Student: Which surface of the target does this binder cover?

Tutor: Mostly a helical face mixing hydrophobic and polar side chains, plus neighboring strands and loops. The target is a bacterial transposase IS204/IS1001/IS1096/IS1165 zinc-finger domain-containing protein. All structures and outcomes here are computed predictions, not measurements.

Student: The target sequence is: MDEFIKLLDKNLEYISHEIIDNIFYIDVISNRKQVTCPFCGTISTKVHSKYVKQFQDLPIQGNKVIIKLTNRKMFCLNETCNHKTFAESFDFLVPKAKKTKRLENEILNLSLNLSSINASKYLSEKVAKVSKSTICNLLKKKK

The starting 92-residue minibinder, our first baseline, is: GDEEMLAEIMAMSFAEGLIVVNEMIKMETAEAVANNRSGRKDHQWYLRALKALREKAKRAGNKQDVRDAEESIRILLTIMMMLSWLPDDDNQ

The predicted pose of the binder on its target:
């Protein structure tokens, strides 16, 4: 479990998990002792407040995974900074996203595998040309 | 409608029908991911279409075509599971 979380971000620490209705809920925290203010670049060590964020990550053995991150709002320690506080952020998650970047990437990579099924059949110029026109028309009908 | 689209796909050769359905899945999956949506209704329709193609391949006795359809089904089911936590596409 800890290795699964460390592959997501080495600054996360696994705390615990529970399984409810075949969904893994994994509690994590940040183990960063120092967090850089994104507005001025000054290092902060002081926590203002904490809150829980939930988002989906890669499945474990075919079961859904929900990460419950206790995230932190930090004080900016630079008296000249225009911002008194800032939220701790992570590269693995776009703001407001409900799923990790690695989950999005895996979904899109799986969908690309569909294009490679029977590559020899797809190499025919006639079949490839007809399929593109047919796909466009069918998508128009659906919409 | 949806029944007309299925009839058009089933009128194609197996190879063309599978390519068309797989490309439609790819395009609609990218849209669902971009919009933070499950895509459940569309994916359920494609699953039905892939199962119909698998049955067509079984009736023709073509074991490789059956395996190809089954691979597409496995991939689609995995995509559906990974997107299942997201809201459905309804407008309500």

Binder Asn22, in helix 2, rests against target Leu114 and hydrogen-bonds to its backbone. What consequence does Asn22 to Trp have?

Tutor: Predicted binding becomes far weaker, with no reliable placement of the binder. The bulky indole probably cannot fit where the small amide sits.

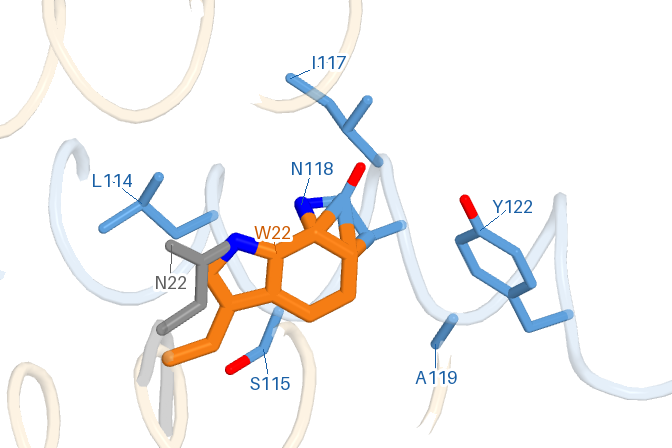
Asn22 to Trp, with the old side chain gray, the new one orange, and target residues including Leu114, Ser115 and Asn118 blue. Each close-up shows one of several predicted models, with close polar atoms joined by dashes; a bond that most other predictions lack is treated as absent in the text.

Student: Binder Ile75, in helix 4, touches target Leu110, Asn113 and Leu114. Is Ile75 to Met something I'd regret ordering?

Tutor: Probably; predicted binding gets much worse, and no dependable complex emerges. Methionine is also hydrophobic, so isoleucine's compact, branched shape may matter here.

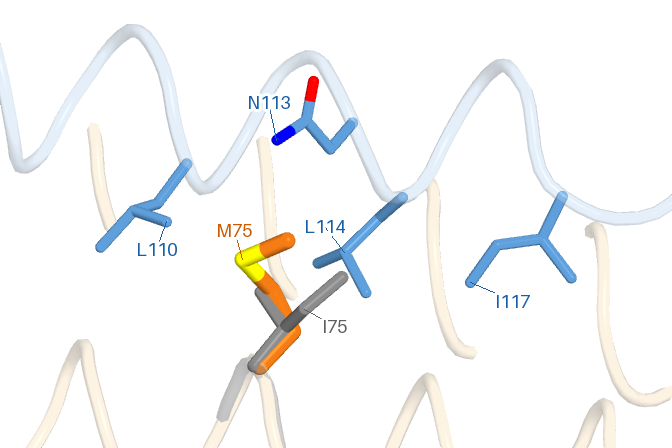
Ile75 to Met, laid onto the baseline pose beside target Leu110, Asn113 and Leu114.

Student: In helix 4, binder Asp68 touches target Ile117 and forms a salt bridge with target Lys121. True or false: Asp68 to Glu strengthens binding.

Tutor: False; predicted binding is essentially unchanged, so the baseline stays. Glutamate loses the Ile117 contact but keeps the salt bridge, suggesting that either acid serves.

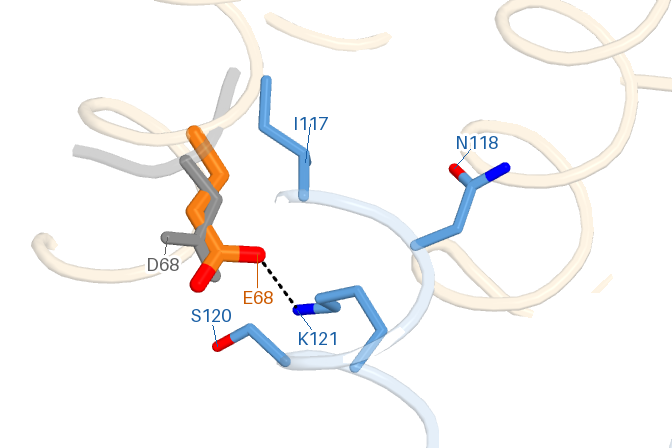
Asp68 to Glu, with target Ile117 and Lys121.

Student: Binder Glu71, on the same helix, also lies against target Ile117. Does Glu71 to Ile improve or worsen binding?

Tutor: Neither; the prediction looks neutral, and Glu71 stays. Isoleucine meets the same residue, apparently offering little beyond what glutamate's carbon stem provides.

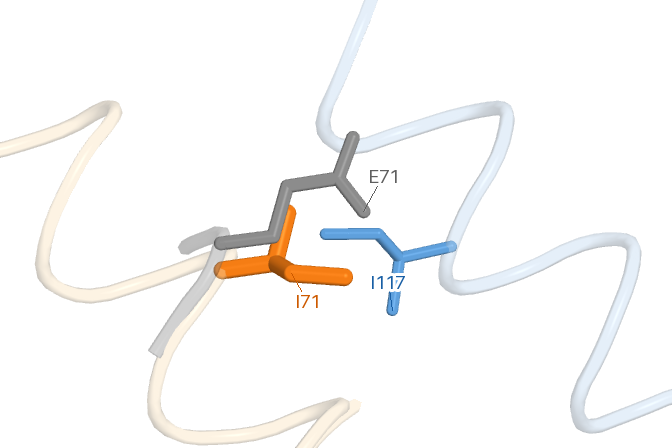
Glu71 to Ile, beside target Ile117.

Student: Binder Ile25, in helix 2, contacts target Leu114. What does Ile25 to Met do to binding?

Tutor: Nothing appreciable in the prediction, so it is not adopted. Methionine still reaches Leu114, and this contact seems to accept either hydrophobic shape.

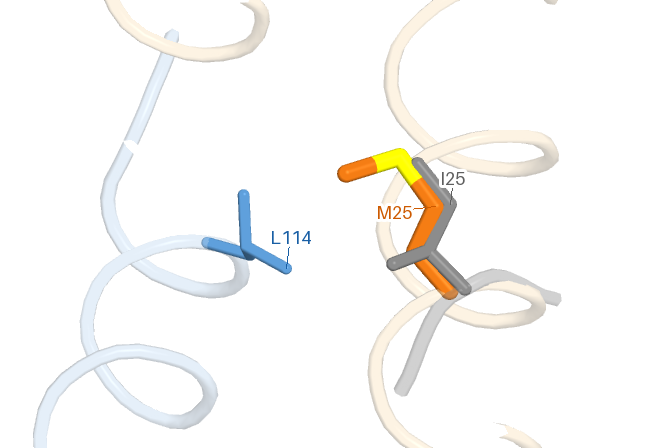
Ile25 to Met, beside target Leu114.

Student: Binder Leu86, in the loop after helix 4, lies against target Lys98 and Lys99. Would I regret ordering Leu86 to Met?

Tutor: No, it improves predicted binding and becomes the baseline. Methionine touches both lysines, perhaps following their carbon stems more flexibly. Elsewhere, binder Glu28 gains a salt bridge to target Lys143, while binder Val33 loses a backbone hydrogen bond to target Lys99, so the contacts give no clear explanation.

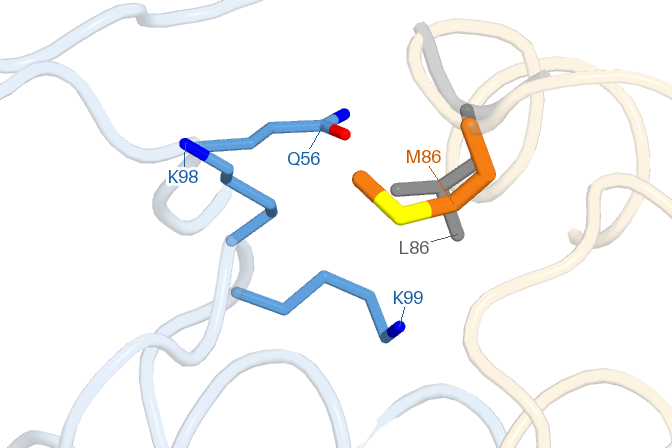
Leu86 to Met, with target Gln56, Lys98 and Lys99.

Student: Binder Val33, in helix 2, meets target Glu104, Ile107 and Leu108. True or false: Val33 to Trp strengthens binding.

Tutor: False; computed binding is about the same, and valine stays. Tryptophan trades Leu108 for target Lys99, while binder Asn22 and Glu23 lose hydrogen bonds to target Leu114 and Ser115. Gains and losses may cancel.

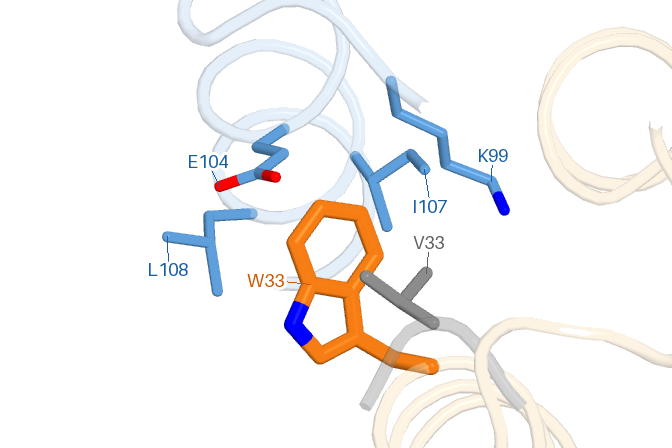
Val33 to Trp, with target Lys99, Glu104, Ile107 and Leu108.

Student: In this baseline, binder Ile75 sits against target Leu110 and Leu114. Can you tell me whether Ile75 to Phe improves or worsens binding?

Tutor: It worsens predicted binding sharply, leaving the binder's position uncertain. As with methionine, I suspect a shape mismatch against those leucines.

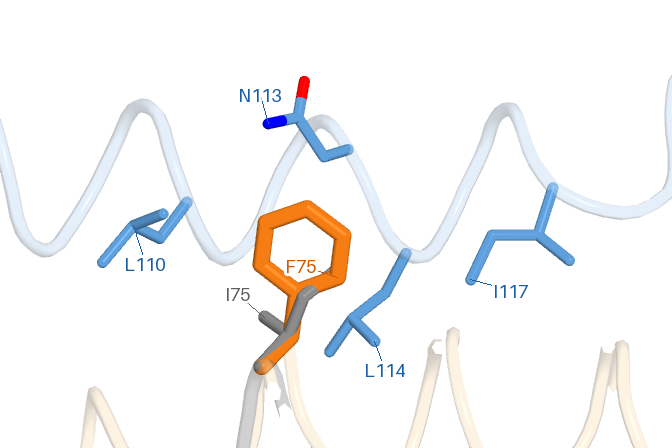
Ile75 to Phe, laid onto the baseline pose near target Leu110, Asn113 and Leu114.

Student: Binder Glu23, in helix 2, hydrogen-bonds to target Ser115 and touches target Ile135. What follows from Glu23 to Asn?

Tutor: Predicted binding becomes far weaker, without a trustworthy binding arrangement. Asparagine is shorter and uncharged, so reach or charge may matter. The Ser115 bond alone is an unlikely cause, since the Val33 to Trp candidate loses it harmlessly.

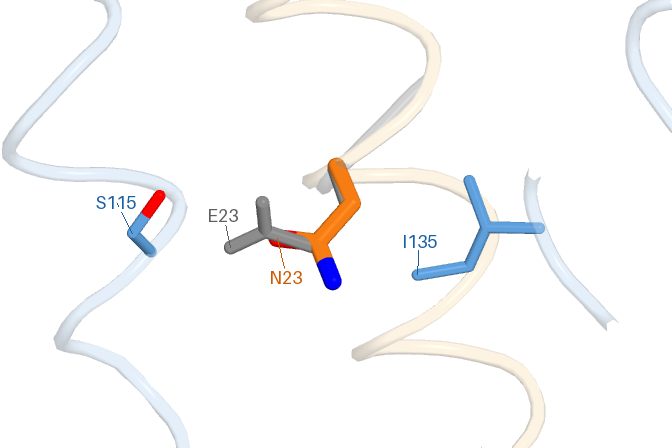
Glu23 to Asn, laid onto the baseline pose with target Ser115 and Ile135.

Student: Binder Met82, in helix 4, touches target Pro59, Leu103, Glu106, Ile107 and Leu110, and its backbone hydrogen-bonds to target Gln56. Is Met82 to Leu an order I'd regret?

Tutor: No, predicted binding improves, and this candidate becomes the baseline, retaining Met86. Leucine keeps the backbone bond and the contacts with Pro59, Leu103 and Ile107, so its compact shape may suit that hydrophobic patch. Farther away, binder Ile19 gains a backbone hydrogen bond to target Asn118, while binder Asn22 and Glu23 lose their bonds to target Leu114 and Ser115.

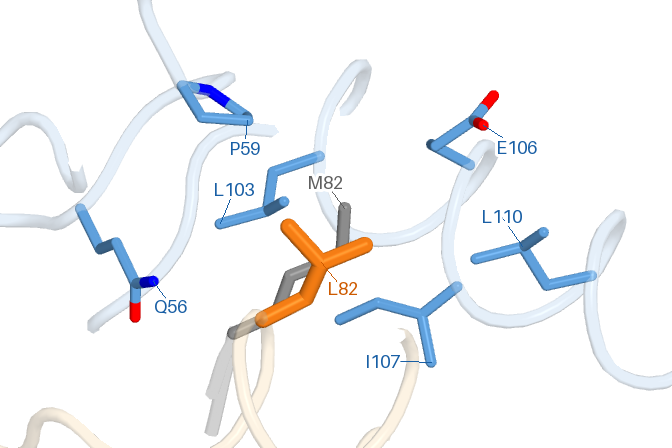
Met82 to Leu, with target Gln56, Pro59, Leu103 and Ile107.

Student: Binder Asn22 now touches target Leu114 and Asn118, hydrogen-bonding to the latter. True or false: Asn22 to Met strengthens binding.

Tutor: False; predicted binding gets weaker. Methionine touches both residues and adds target Ile117, but the bonds to Asn118 from this position and from binder Ile19 disappear. Together with the tryptophan result, that suggests a need for a small polar side chain.

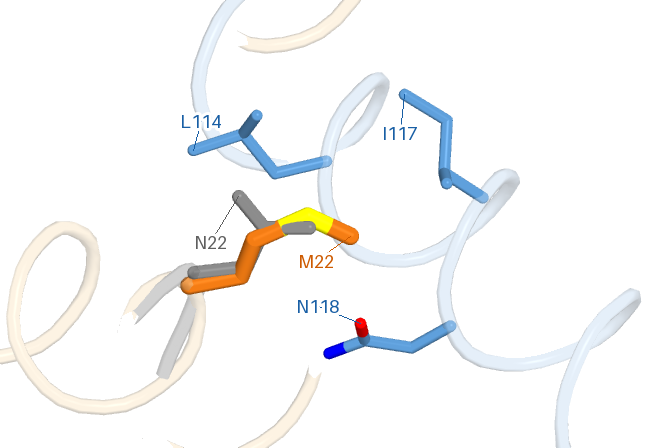
Asn22 to Met, with target Leu114, Ile117 and Asn118.

Student: Binder Phe14, in helix 2, leans on target Lys121. Does Phe14 to Tyr help or hurt?

Tutor: Neither; it is predicted to be neutral, so phenylalanine stays. Tyrosine only grazes that lysine, and binder Ala15 loses contact with it, suggesting that this packing contributes little.

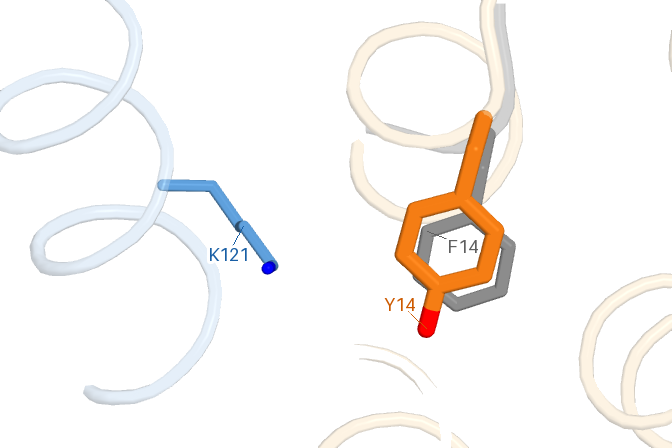
Phe14 to Tyr, beside target Lys121.

Student: Binder Ile79, in helix 4, contacts target Leu110 and Ser111. What consequence does Ile79 to Trp have?

Tutor: Binding is expected to become much weaker, and no convincing complex is modelled. There is probably too little room between the helices for an indole.

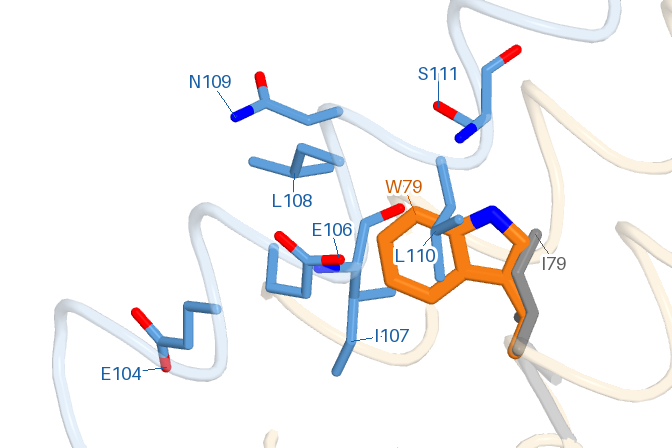
Ile79 to Trp, laid onto the baseline pose near target Ile107, Leu110 and Ser111.

Student: Binder Glu28, in helix 2, now only brushes target Leu139. Would I regret Glu28 to Thr?

Tutor: No, it improves predicted binding and joins the baseline. Threonine also just skims Leu139, so local contacts don't explain the gain. The effect may be indirect: binder Asn36 and the backbone of binder Val33 gain hydrogen bonds to target Lys99.

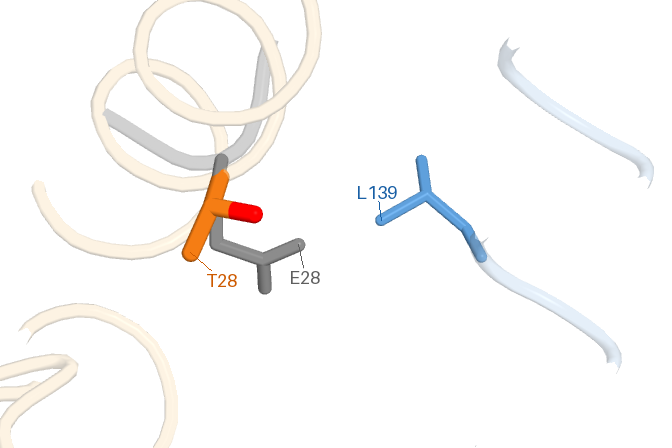
Glu28 to Thr, beside target Leu139.

Student: Binder Ile75 currently meets target Leu110, Asn113 and Leu114. True or false: Ile75 to Ser strengthens binding.

Tutor: False; modelled binding weakens. Serine hydrogen-bonds to Asn113 but gives up both leucines. The polar bond apparently cannot repay the lost hydrophobic packing.

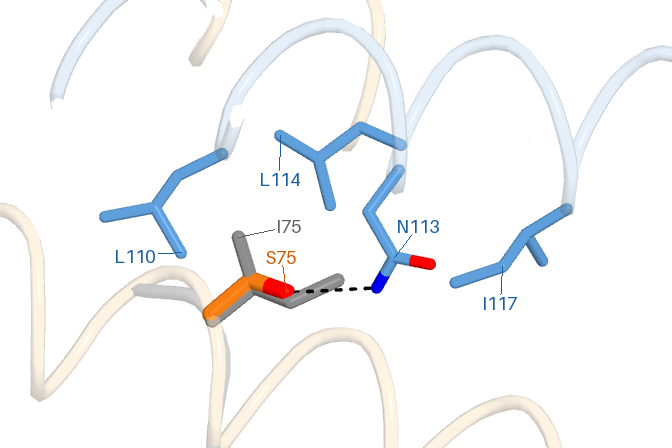
Ile75 to Ser, with target Leu110, Asn113 and Leu114.

Student: Binder Thr28 has that marginal contact with target Leu139. Does Thr28 to Val improve or worsen binding?

Tutor: Neither; the computed result is about level, so threonine stays. Valine makes no persistent target contact, suggesting that threonine's hydroxyl is dispensable. Both may benefit from being short and uncharged.

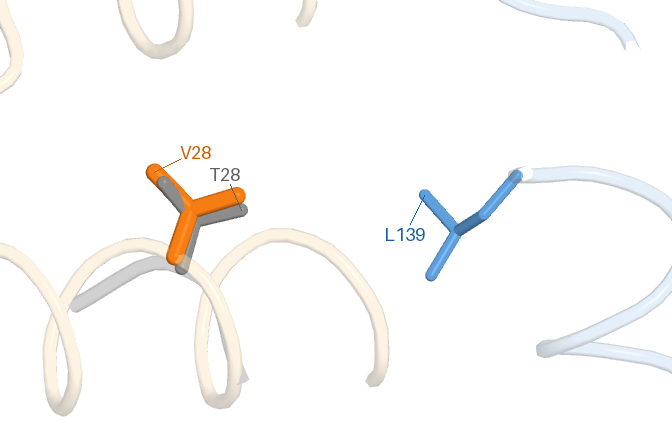
Thr28 to Val, near target Leu139.

Student: Which candidate ranks best overall?

Tutor: The one combining the substitutions Leu86 to Met, Met82 to Leu and Glu28 to Thr. Its predicted binding is far better than the starting design's, and its interface is modelled with confidence.

Its sequence is: GDEEMLAEIMAMSFAEGLIVVNEMIKMTTAEAVANNRSGRKDHQWYLRALKALREKAKRAGNKQDVRDAEESIRILLTIMMLLSWMPDDDNQ

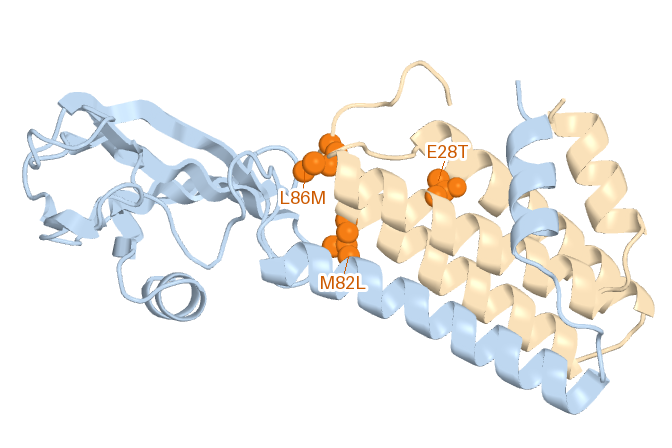
The whole final complex, with the target pale blue, the binder pale orange, and side chains that differ from the start as orange spheres.

Student: So what does this target want from a binder?

Tutor: The predictions favor compact aliphatic side chains along binder helix 4: Ile75 against target Leu110 and Leu114, Ile79 against target Leu110, and Leu82 against target Pro59 and Ile107. In the following loop, they prefer flexible Met86 beside target Lys98 and Lys99.

On binder helix 2, they favor polar Asn22 and Glu23, both hydrogen-bonded to target Asn118 in the best design, and a short, uncharged residue at position 28. Either acid at binder position 68 pairs with target Lys121, and positions 14, 25, 33 and 71 tolerate the alternatives tried without gaining from them.

The predictions argue against large aromatic rings at binder positions 22, 75 and 79, methionine at 22 or 75, shortening Glu23 to asparagine, and trading Ile75's hydrophobic fit for a hydrogen bond.